Substitutions on a minibinder for a cyclo-ligase, one variant at a time

The target is 5-formyltetrahydrofolate cyclo-ligase from Corynebacterium; the sequence shown may be one domain of it.

Target sequence: MEAEVSAKSALRTELVEARRALPEDQRASLNAALVSQVEHLLKPGMTVAAYNPLPSEPGGPGFITVLSSLCDTVYLPISLADGALAWSIYRGPEETTLGRLGISEPAGHREDSSILASCDYIFAPALAVHPAGFRLGKGAGYYDRALAQLPAGTATVVGVVYSHEIRSDVPAQKHDVPVEYILTENALLPAVPGSQV

Starting binder, 80 residues: MSFKKSEKDEEEEVRRLIRELKKLARKLKKKGKPVVIFVTRDGGHIKIVVGSKVIIYVNATDPESLRIILKRLLMYLKSR

Here is the predicted structure of the unmutated complex.
């Protein structure tokens, strides 16, 4: 318990500190380039699930506004007390409330994670992603639980990080569900099973 | 013992990787898995289509970033 938390917690702390240390102009440039990648990816008529970035997270404060302008439906997560995610449609900043993790959450009707199978893309947050697609999240396991029930061949799962956060030292465990693609400011990159690069 | 790598050498490696991608794309097309590669002149932007579902837009201009991205794309396509 303590050793397992310590090992991943140290890496998480390093990655969080590195994001906070990014100069603001560099962060803005990375976020603009990442938004440009999303603009090439999304089309009208699509449904996506995404996250609402904290200030230091990839995409920045305008991310959800861009997503909602590019496609028909954007689901955002609602963190539940039991460690599950529910999902509601983003309908603008005036239709949000502050959630249990201090993140703005949509206020409307809630769906369980079975709705993810009807999405074209799921943009999953991560602090780092292994070249083979394993995510290192903030440690609460919300996305791992939500993605574990996703039927194969449905939505395309995309991990979102800055390009320097593709890391071969991200641990992978038997139960981990890898993402199919890694979205960075430079490209949408396929995850490659067995890759160390 | 150590070499000073020239800008020309790095650009040649990127061109070599692009040629390899194009060769592999032709192989995949014969298997019914079309891959389209565009290289634009305004900074080396590359558009890649893998099947009909995903479009990959490469927005990197320095040879080192391009080399890393292209090597990953080659690894991915070879595993198909």
């Amino acid at each position: 318990m303590e050793a397992e938390v310590s090992a991943k917690s140290a890496l998480r702390t390093e990655l969080v500190e590195a994001r906070r240390a990014l100069p603001e102009d560099q962060r803005a440039s990375l976020n603009a380039a990442l938004v440009s990648q999303v603009e090439h990816l999304l089309k009208p008529g699509m449904t996506v699930a995404a996250y609402n970035p904290l200030p230091s997270e990839p995409g920045g404060p305008g991310f959800i506004t861009v997503l909602s302008s590019l496609c028909d439906t954007v689901y955002l997560p609602i963190s539940l007390a039991d460690g599950a995610l529910a999902w509601s449609i983003y309908r603008g900043p005036e239709e949000t409330t502050l959630g249990r993790l201090g993140i703005s959450e949509p206020a409307g009707h809630r769906e369980d994670s079975s709705i993810l199978a009807s999405c074209d893309y799921i943009f999953a947050p991560a602090l780092a992603v292994h070249p083979a697609g394993f995510r290192l999240g903030k440690g609460a396991g919300y996305y791992d639980r939500a993605l574990a029930q996703l039927p194969a061949g449905t939505a395309t799962v995309v991990g979102v990080v800055y390009s320097h956060e593709i890391r071969s030292d991200v641990p992978a465990q038997k139960h981990d569900v890898p993402v199919e693609y890694i979205l960075t400011e430079n490209a949408l990159l396929p995850a490659v099973p067995g890759s160390q690069v | 013992m150590s070499f000073k790598k020239s800008e020309k050498d790095e650009e040649e490696e990127v061109r070599r990787l692009i040629r390899e991608l194009k060769k592999l794309a032709r192989k995949l097309k014969k298997k019914g898995k079309p891959v389209v590669i565009f290289v634009t002149r305004d900074g080396g932007h590359i558009k890649i289509v893998v099947g009909s579902k995903v479009i990959i837009y490469v927005n990197a201009t320095d040879p080192e970033s391009l080399r890393i991205i292209l090597k990953r794309l080659l690894m991915y396509l070879k595993s198909r």

Every structure and outcome below is computed, not measured, so each statement about binding is a prediction drawn from modelled structures.

The first variant is I56E + M75Q, with one substitution in the binder's third strand and one in its second helix. It is expected to be a much weaker binder than the starting design, which remains the running best. In the starting model, Ile56 lies against the target's Leu188, and Met75 covers Val192 and Ser195. The variant's own pose is too uncertain to read. A likely reason for the drop is that a charged and a polar side chain replace two greasy ones beside largely nonpolar residues, though the pair cannot be separated.

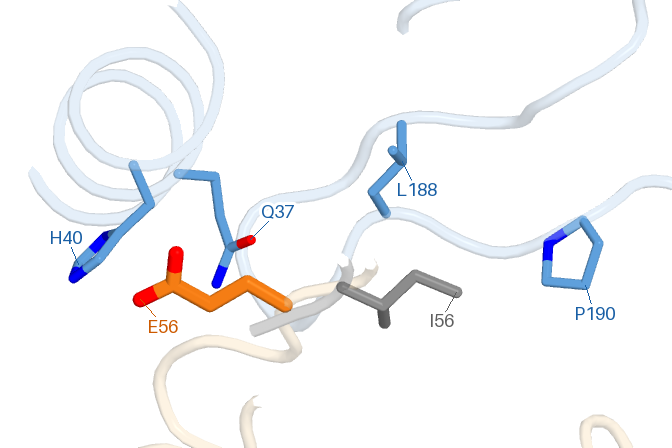
Close-up of I56E laid onto the earlier design's pose, with the old side chain gray, the new one orange, and the target's Gln37, His40, Leu188 and Pro190 blue. In every panel, a dashed line is a polar contact in that particular model; the description keeps to bonds found in a majority of the models.

Next comes R72K + Y76I, both in the second helix. By the score it is far inferior, and the running best stands. Arg72 of the binder hydrogen-bonds to the backbone of the target's Pro131 and Val197 and also rests on Pro131 and Leu189, while Tyr76 sits against Pro190. Lysine keeps the positive charge but has a smaller polar head, and isoleucine has no aromatic ring. Either loss could matter; the model of the variant is not reliable enough to show which.

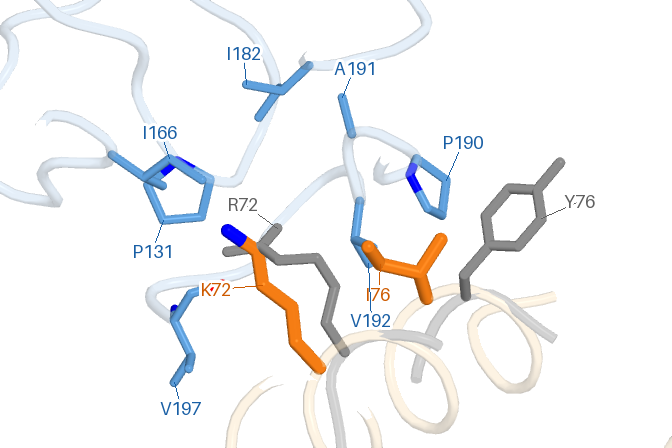
Close-up of R72K and Y76I laid onto the earlier design's pose, with the target's Pro131, Ile166, Ile182, Pro190, Ala191, Val192 and Val197.

K53E changes a single residue in the third strand, swapping a positive charge for a negative one. The prediction calls it damaging, and the running best is kept. Lys53 only grazes the target's Tyr121 in the starting model, and Glu53 has no steady contact at all. The reversed charge may be unwelcome here, but so slight a contact does not account for the result by itself.

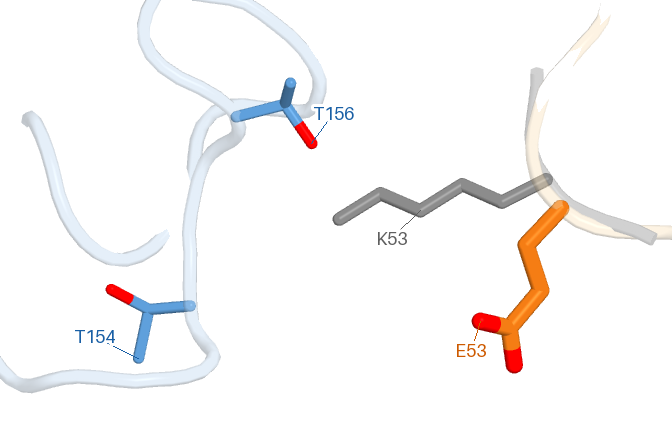
Close-up of K53E, with the target's Thr154 and Thr156.

K53T tests the same position with a short, neutral side chain. This variant falls far behind in the prediction, further than K53E did, so Lys53 stays. The old contact is the same light touch on the target's Tyr121, and the new one cannot be read with confidence. Threonine and glutamate both remove the positive charge, which may be the shared problem. Why threonine fares worse than glutamate is not explained by the contacts.

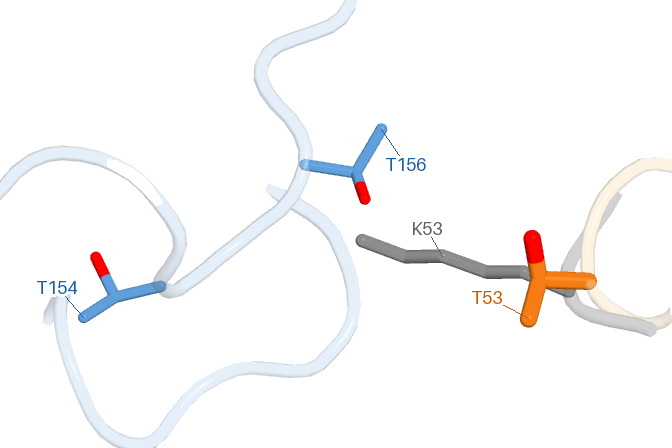
Close-up of K53T, with the target's Thr154 and Thr156.

I56F + Y57V alters two neighbours in the third strand. It is a much poorer predicted binder, and neither substitution is kept. Ile56 lies against the target's Leu188; Tyr57 covers His40 with its side chain and uses its backbone to hydrogen-bond to Gln37. Phenylalanine is still greasy but bulkier than isoleucine, while valine gives up tyrosine's ring and hydroxyl. A poor fit at 56, lost aromatic contact at 57, or both may be to blame, and the uncertain pose leaves the question open.

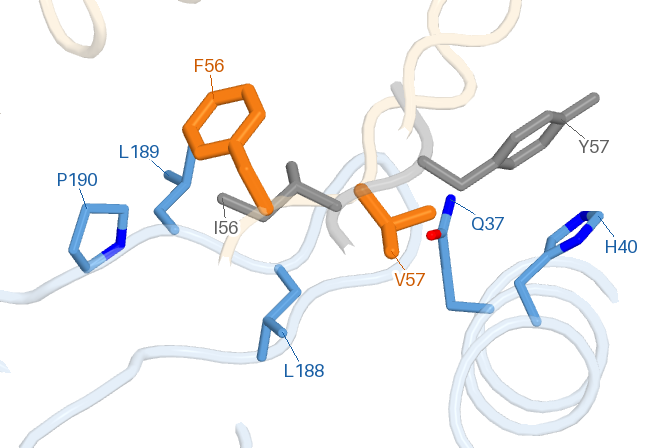
Close-up of Y57V and I56F, with the target's Gln37, His40, Leu188, Leu189 and Pro190.

V58I + R72Y + L73F combines one strand substitution with two in the second helix. The variant is expected to be a far weaker binder, and the running best is unchanged. Val58 has only a faint contact with the target's Asn186 and Ala187, Arg72 holds the backbone of Pro131 and Val197, and Leu73 rests on Pro190. Losing arginine's positive charge is one plausible cause. With three substitutions and no dependable pose, however, none can be singled out, and V58I is not shown to be harmful.

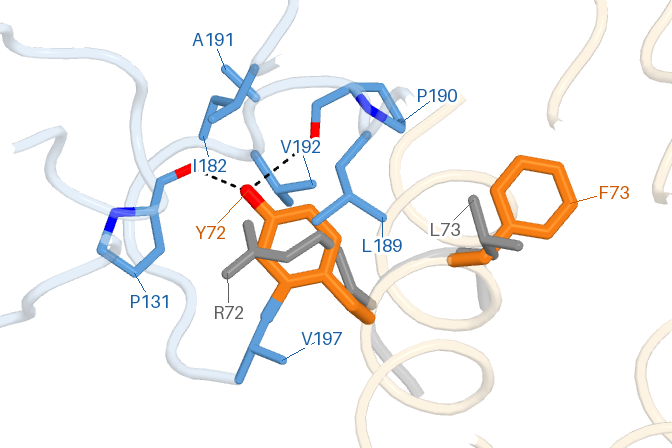
Close-up of R72Y and L73F, with the target's Pro131, Ile182, Leu189, Pro190, Ala191, Val192 and Val197.

N59A trims a polar side chain in the third strand to a methyl group. It comes out level with the running best in the prediction, so the substitution is tolerated but not carried forward. Asn59 pairs backbone to backbone with the target's Asn186. Ala59 keeps that hydrogen bond and also rests against Asn186. Since the bond does not involve the side chain, removing the side chain would be expected to cost little.

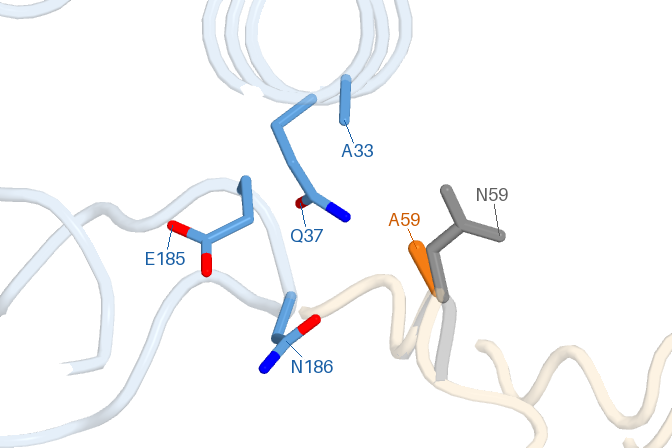
Close-up of N59A, with the target's Ala33, Gln37, Glu185 and Asn186.

K31R + I69N + M75A touches the first helix once and the second helix twice. This variant is predicted to be a stronger binder and becomes the running best, with all three substitutions carried forward. Residue 31 has no steady contact before or after. Ile69 rested on the target's Leu189; Asn69 hydrogen-bonds to Asn186 and lies against Ala187 and Leu189. Ala75 keeps only a trace of Met75's contact with Val192.

The binder also shifts on the target. His45 gains hydrogen bonds to the target's Gln37 and His40, while Tyr57 loses its backbone bond to Gln37 and Arg72 lets go of Pro131. The polar match between Asn69 and Asn186 probably helps, but the gain belongs to the combination.

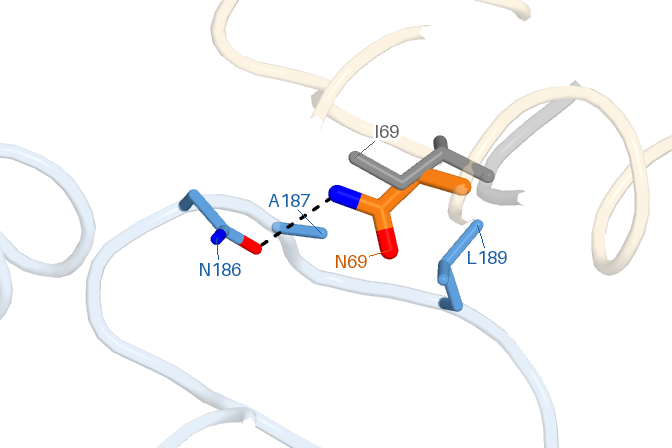
Close-up of I69N, with the target's Asn186, Ala187 and Leu189.

Y76W, in the second helix, exchanges one aromatic side chain for a larger one. By the score it is inferior, and Tyr76 remains. The tyrosine rests on the target's Pro190; the tryptophan keeps that contact and adds Val192. More contact does not bring a better prediction here. Tryptophan's extra bulk or the missing hydroxyl may carry a cost, but the listed contacts do not reveal one.

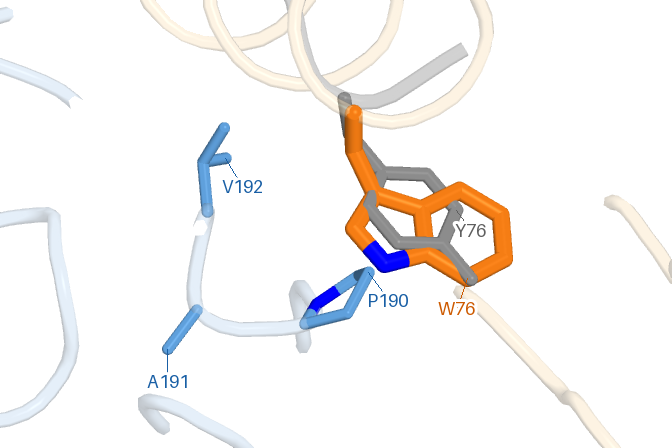
Close-up of Y76W, with the target's Pro190, Ala191 and Val192.

V58I returns to the third strand, this time alone. It is predicted to be advantageous, and the variant becomes the running best. Val58 makes only slight contact with the target's Asn186, Ala187 and Leu189, whereas Ile58 settles firmly against Leu189. The likely reason is simple: isoleucine is a little larger and offers more greasy surface to a greasy neighbour. The same substitution appeared earlier in a losing trio, a reminder that a combination's result does not judge each member.

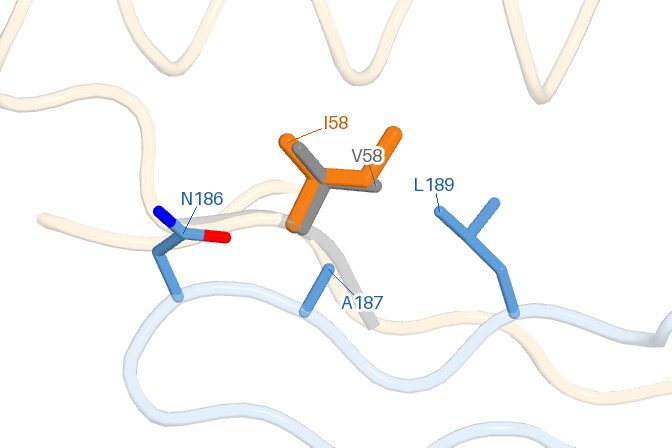
Close-up of V58I, with the target's Asn186, Ala187 and Leu189.

S65A + R72K + Y76Q makes three substitutions in the second helix. The variant lands far behind in the prediction, and the running best holds. Ser65 rests on the target's Asn186, Arg72 now lies against Ile166, Leu189 and Val197, and Tyr76 covers Pro190 and Val192. Glutamine lacks the aromatic ring that tyrosine sets against those nonpolar residues, which may be part of the loss. No trustworthy pose is available to divide the blame among the three.

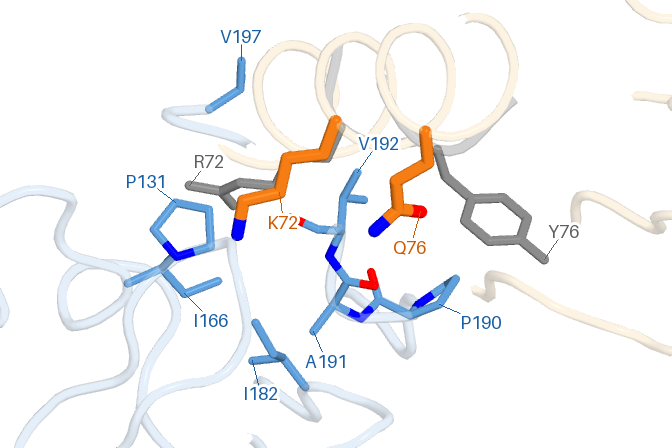
Close-up of R72K and Y76Q laid onto the earlier design's pose, with the target's Pro131, Ile166, Ile182, Pro190, Ala191, Val192 and Val197.

T40S + I46W + N69T spreads its substitutions over a loop, the second strand and the second helix. A much weaker binder is expected, and none of the three is adopted. Thr40 of the binder just brushes the target's His40, and Ile46 has no steady contact. Asn69 hydrogen-bonds to Asn186 and rests on Ala187 and Leu189. Threonine lacks asparagine's amide group, so that bond may be lost, but the bulky tryptophan at 46 could equally be responsible.

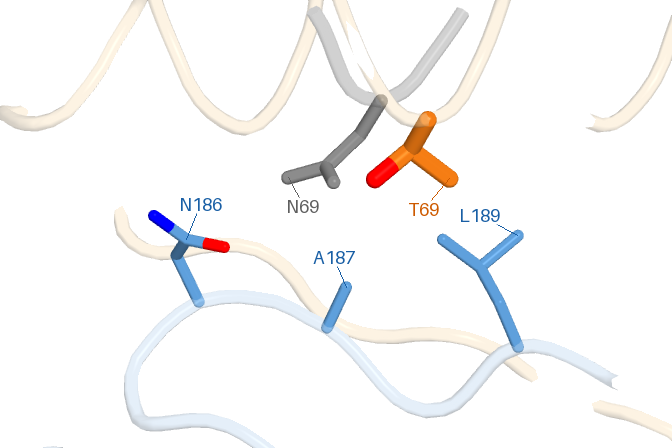
Close-up of N69T laid onto the earlier design's pose, with the target's Asn186, Ala187 and Leu189.

I56T + R72V pairs a strand substitution with one in the second helix. It is far inferior by the score, leaving the running best in place. Ile56 currently lies against the target's Leu189 and Pro190, and Arg72 against Ile166, Leu189 and Val197. Threonine is more polar than isoleucine, and valine is both shorter than arginine and uncharged. Either change could weaken the contact, and the variant's unclear pose does not show which matters more.

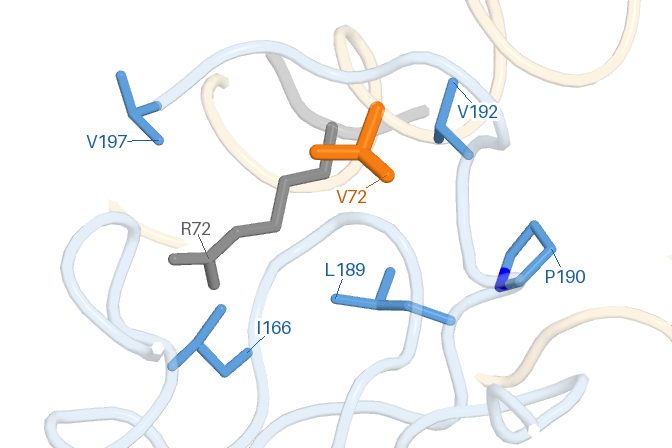
Close-up of R72V, with the target's Ile166, Leu189, Pro190, Val192 and Val197.

I56V + S65D brings a slightly smaller greasy residue to the strand and a negative charge to the second helix. The variant is a better predicted binder and becomes the running best, with both substitutions carried forward. Val56 keeps the contact with the target's Leu189 but drops Pro190. Asp65 still rests on Asn186, as Ser65 did, and adds a hydrogen bond to it.

Elsewhere, Lys53 gains a hydrogen bond to the target's Thr156, and the backbone of Ser52 bonds to Lys43, while His45 loses its bond to Gln37. The new polar contact at 65 is a reasonable explanation, though the two substitutions are not tested apart.

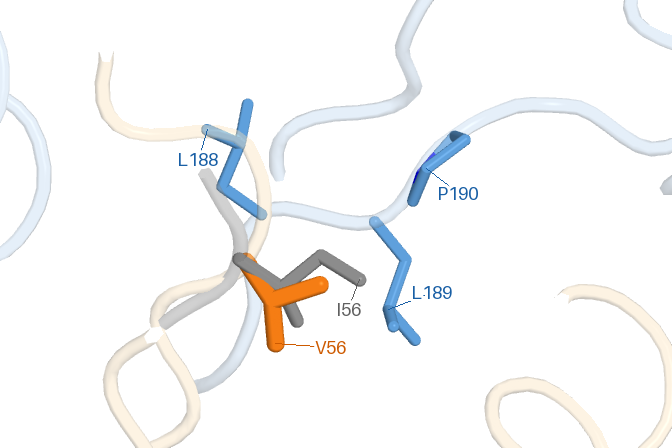
Close-up of I56V, with the target's Leu188, Leu189 and Pro190.

S6T + N59A + R72H places substitutions in the first helix, third strand and second helix. It is expected to be a weaker binder, so the running best stays. Residue 6 has no steady contact either way, and Ala59 keeps the backbone pairing with the target's Asn186. His72 gives up Ile166 and Val197, resting instead on Pro131, Leu189 and Val192 and bonding to the backbone of Pro190. Asp65 also loses its bond to Asn186. Histidine's shorter reach may matter, but the trio does not prove it.

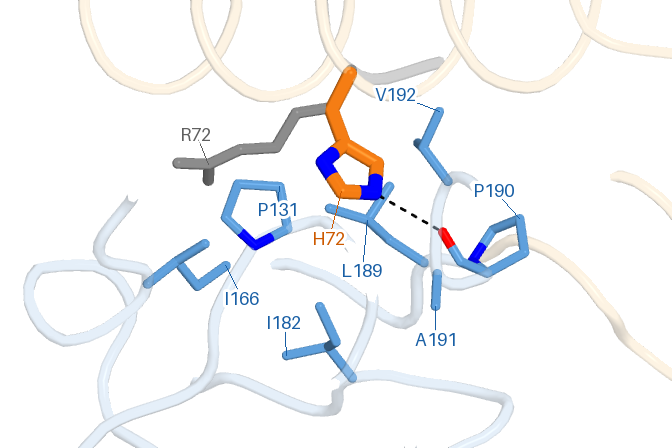
Close-up of R72H, with the target's Pro131, Ile166, Ile182, Leu189, Pro190, Ala191 and Val192.

S52G + I55V + R72Y changes a loop, the third strand and the second helix. The prediction marks it as highly damaging, and the running best is retained. Gly52 loses the firm backbone bond to the target's Lys43, while Val55 stays against Tyr181, as Ile55 did. Tyr72 gains hydrogen bonds to the backbone of Pro131 and Pro190 but leaves Ile166 and Val197. Lys53, Val56 and Leu73 lose contacts too. Loss of arginine's charge and length is a possible cause, not an isolated one.

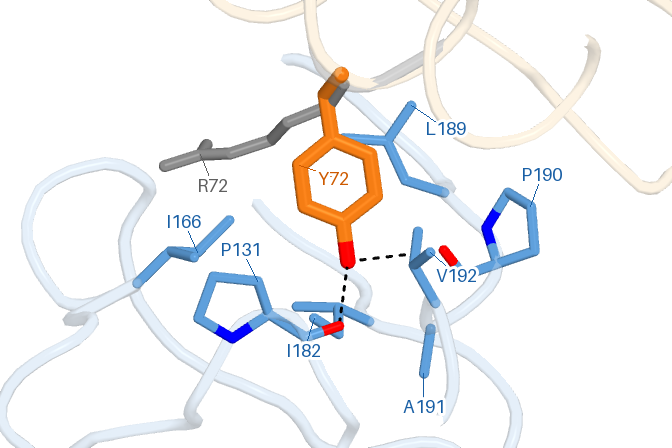
Close-up of R72Y, with the target's Pro131, Ile166, Ile182, Leu189, Pro190, Ala191 and Val192.

The overall best is therefore the variant that added I56V + S65D. It carries K31R, I56V, V58I, S65D, I69N and M75A, and is predicted to be a far stronger binder than the starting design.

Final binder: MSFKKSEKDEEEEVRRLIRELKKLARKLKKRGKPVVIFVTRDGGHIKIVVGSKVIVYINATDPEDLRINLKRLLAYLKSR

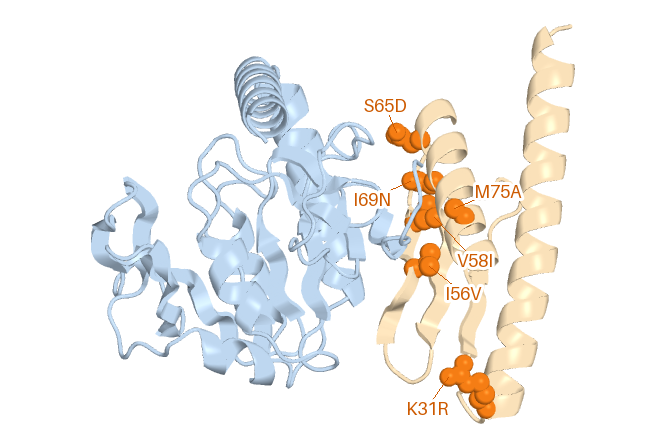
The whole final complex, with the target pale blue, the binder pale orange, and the side chains that differ from the start shown as orange spheres.

What the predictions favor is a third strand that is greasy where it meets Leu189 and Tyr181 of the target. Position 58 gives the clearest lesson, since isoleucine beats valine there on its own. Position 56 does well with isoleucine or valine, while glutamate, phenylalanine and threonine appear only in losing combinations. Lysine is favored at 53, where glutamate and threonine each lose alone. Position 59 tolerates alanine when tested alone, in keeping with its backbone pairing to Asn186.

On the second helix, asparagine at 69 and aspartate at 65 both offer polar contacts to the target's Asn186, although each arrived with other substitutions. Arginine looks best kept at 72: lysine, tyrosine, valine and histidine all sit in losing variants, but never alone. Tyrosine is favored at 76, where tryptophan loses on its own despite touching more of the target. At 75, alanine appears in a winning combination and glutamine in a losing one, so a large side chain there does not seem essential.

The things to avoid are a negative charge at 53, polar or bulky aromatic replacements at 56, and the assumption that more contacts mean a better predicted binder.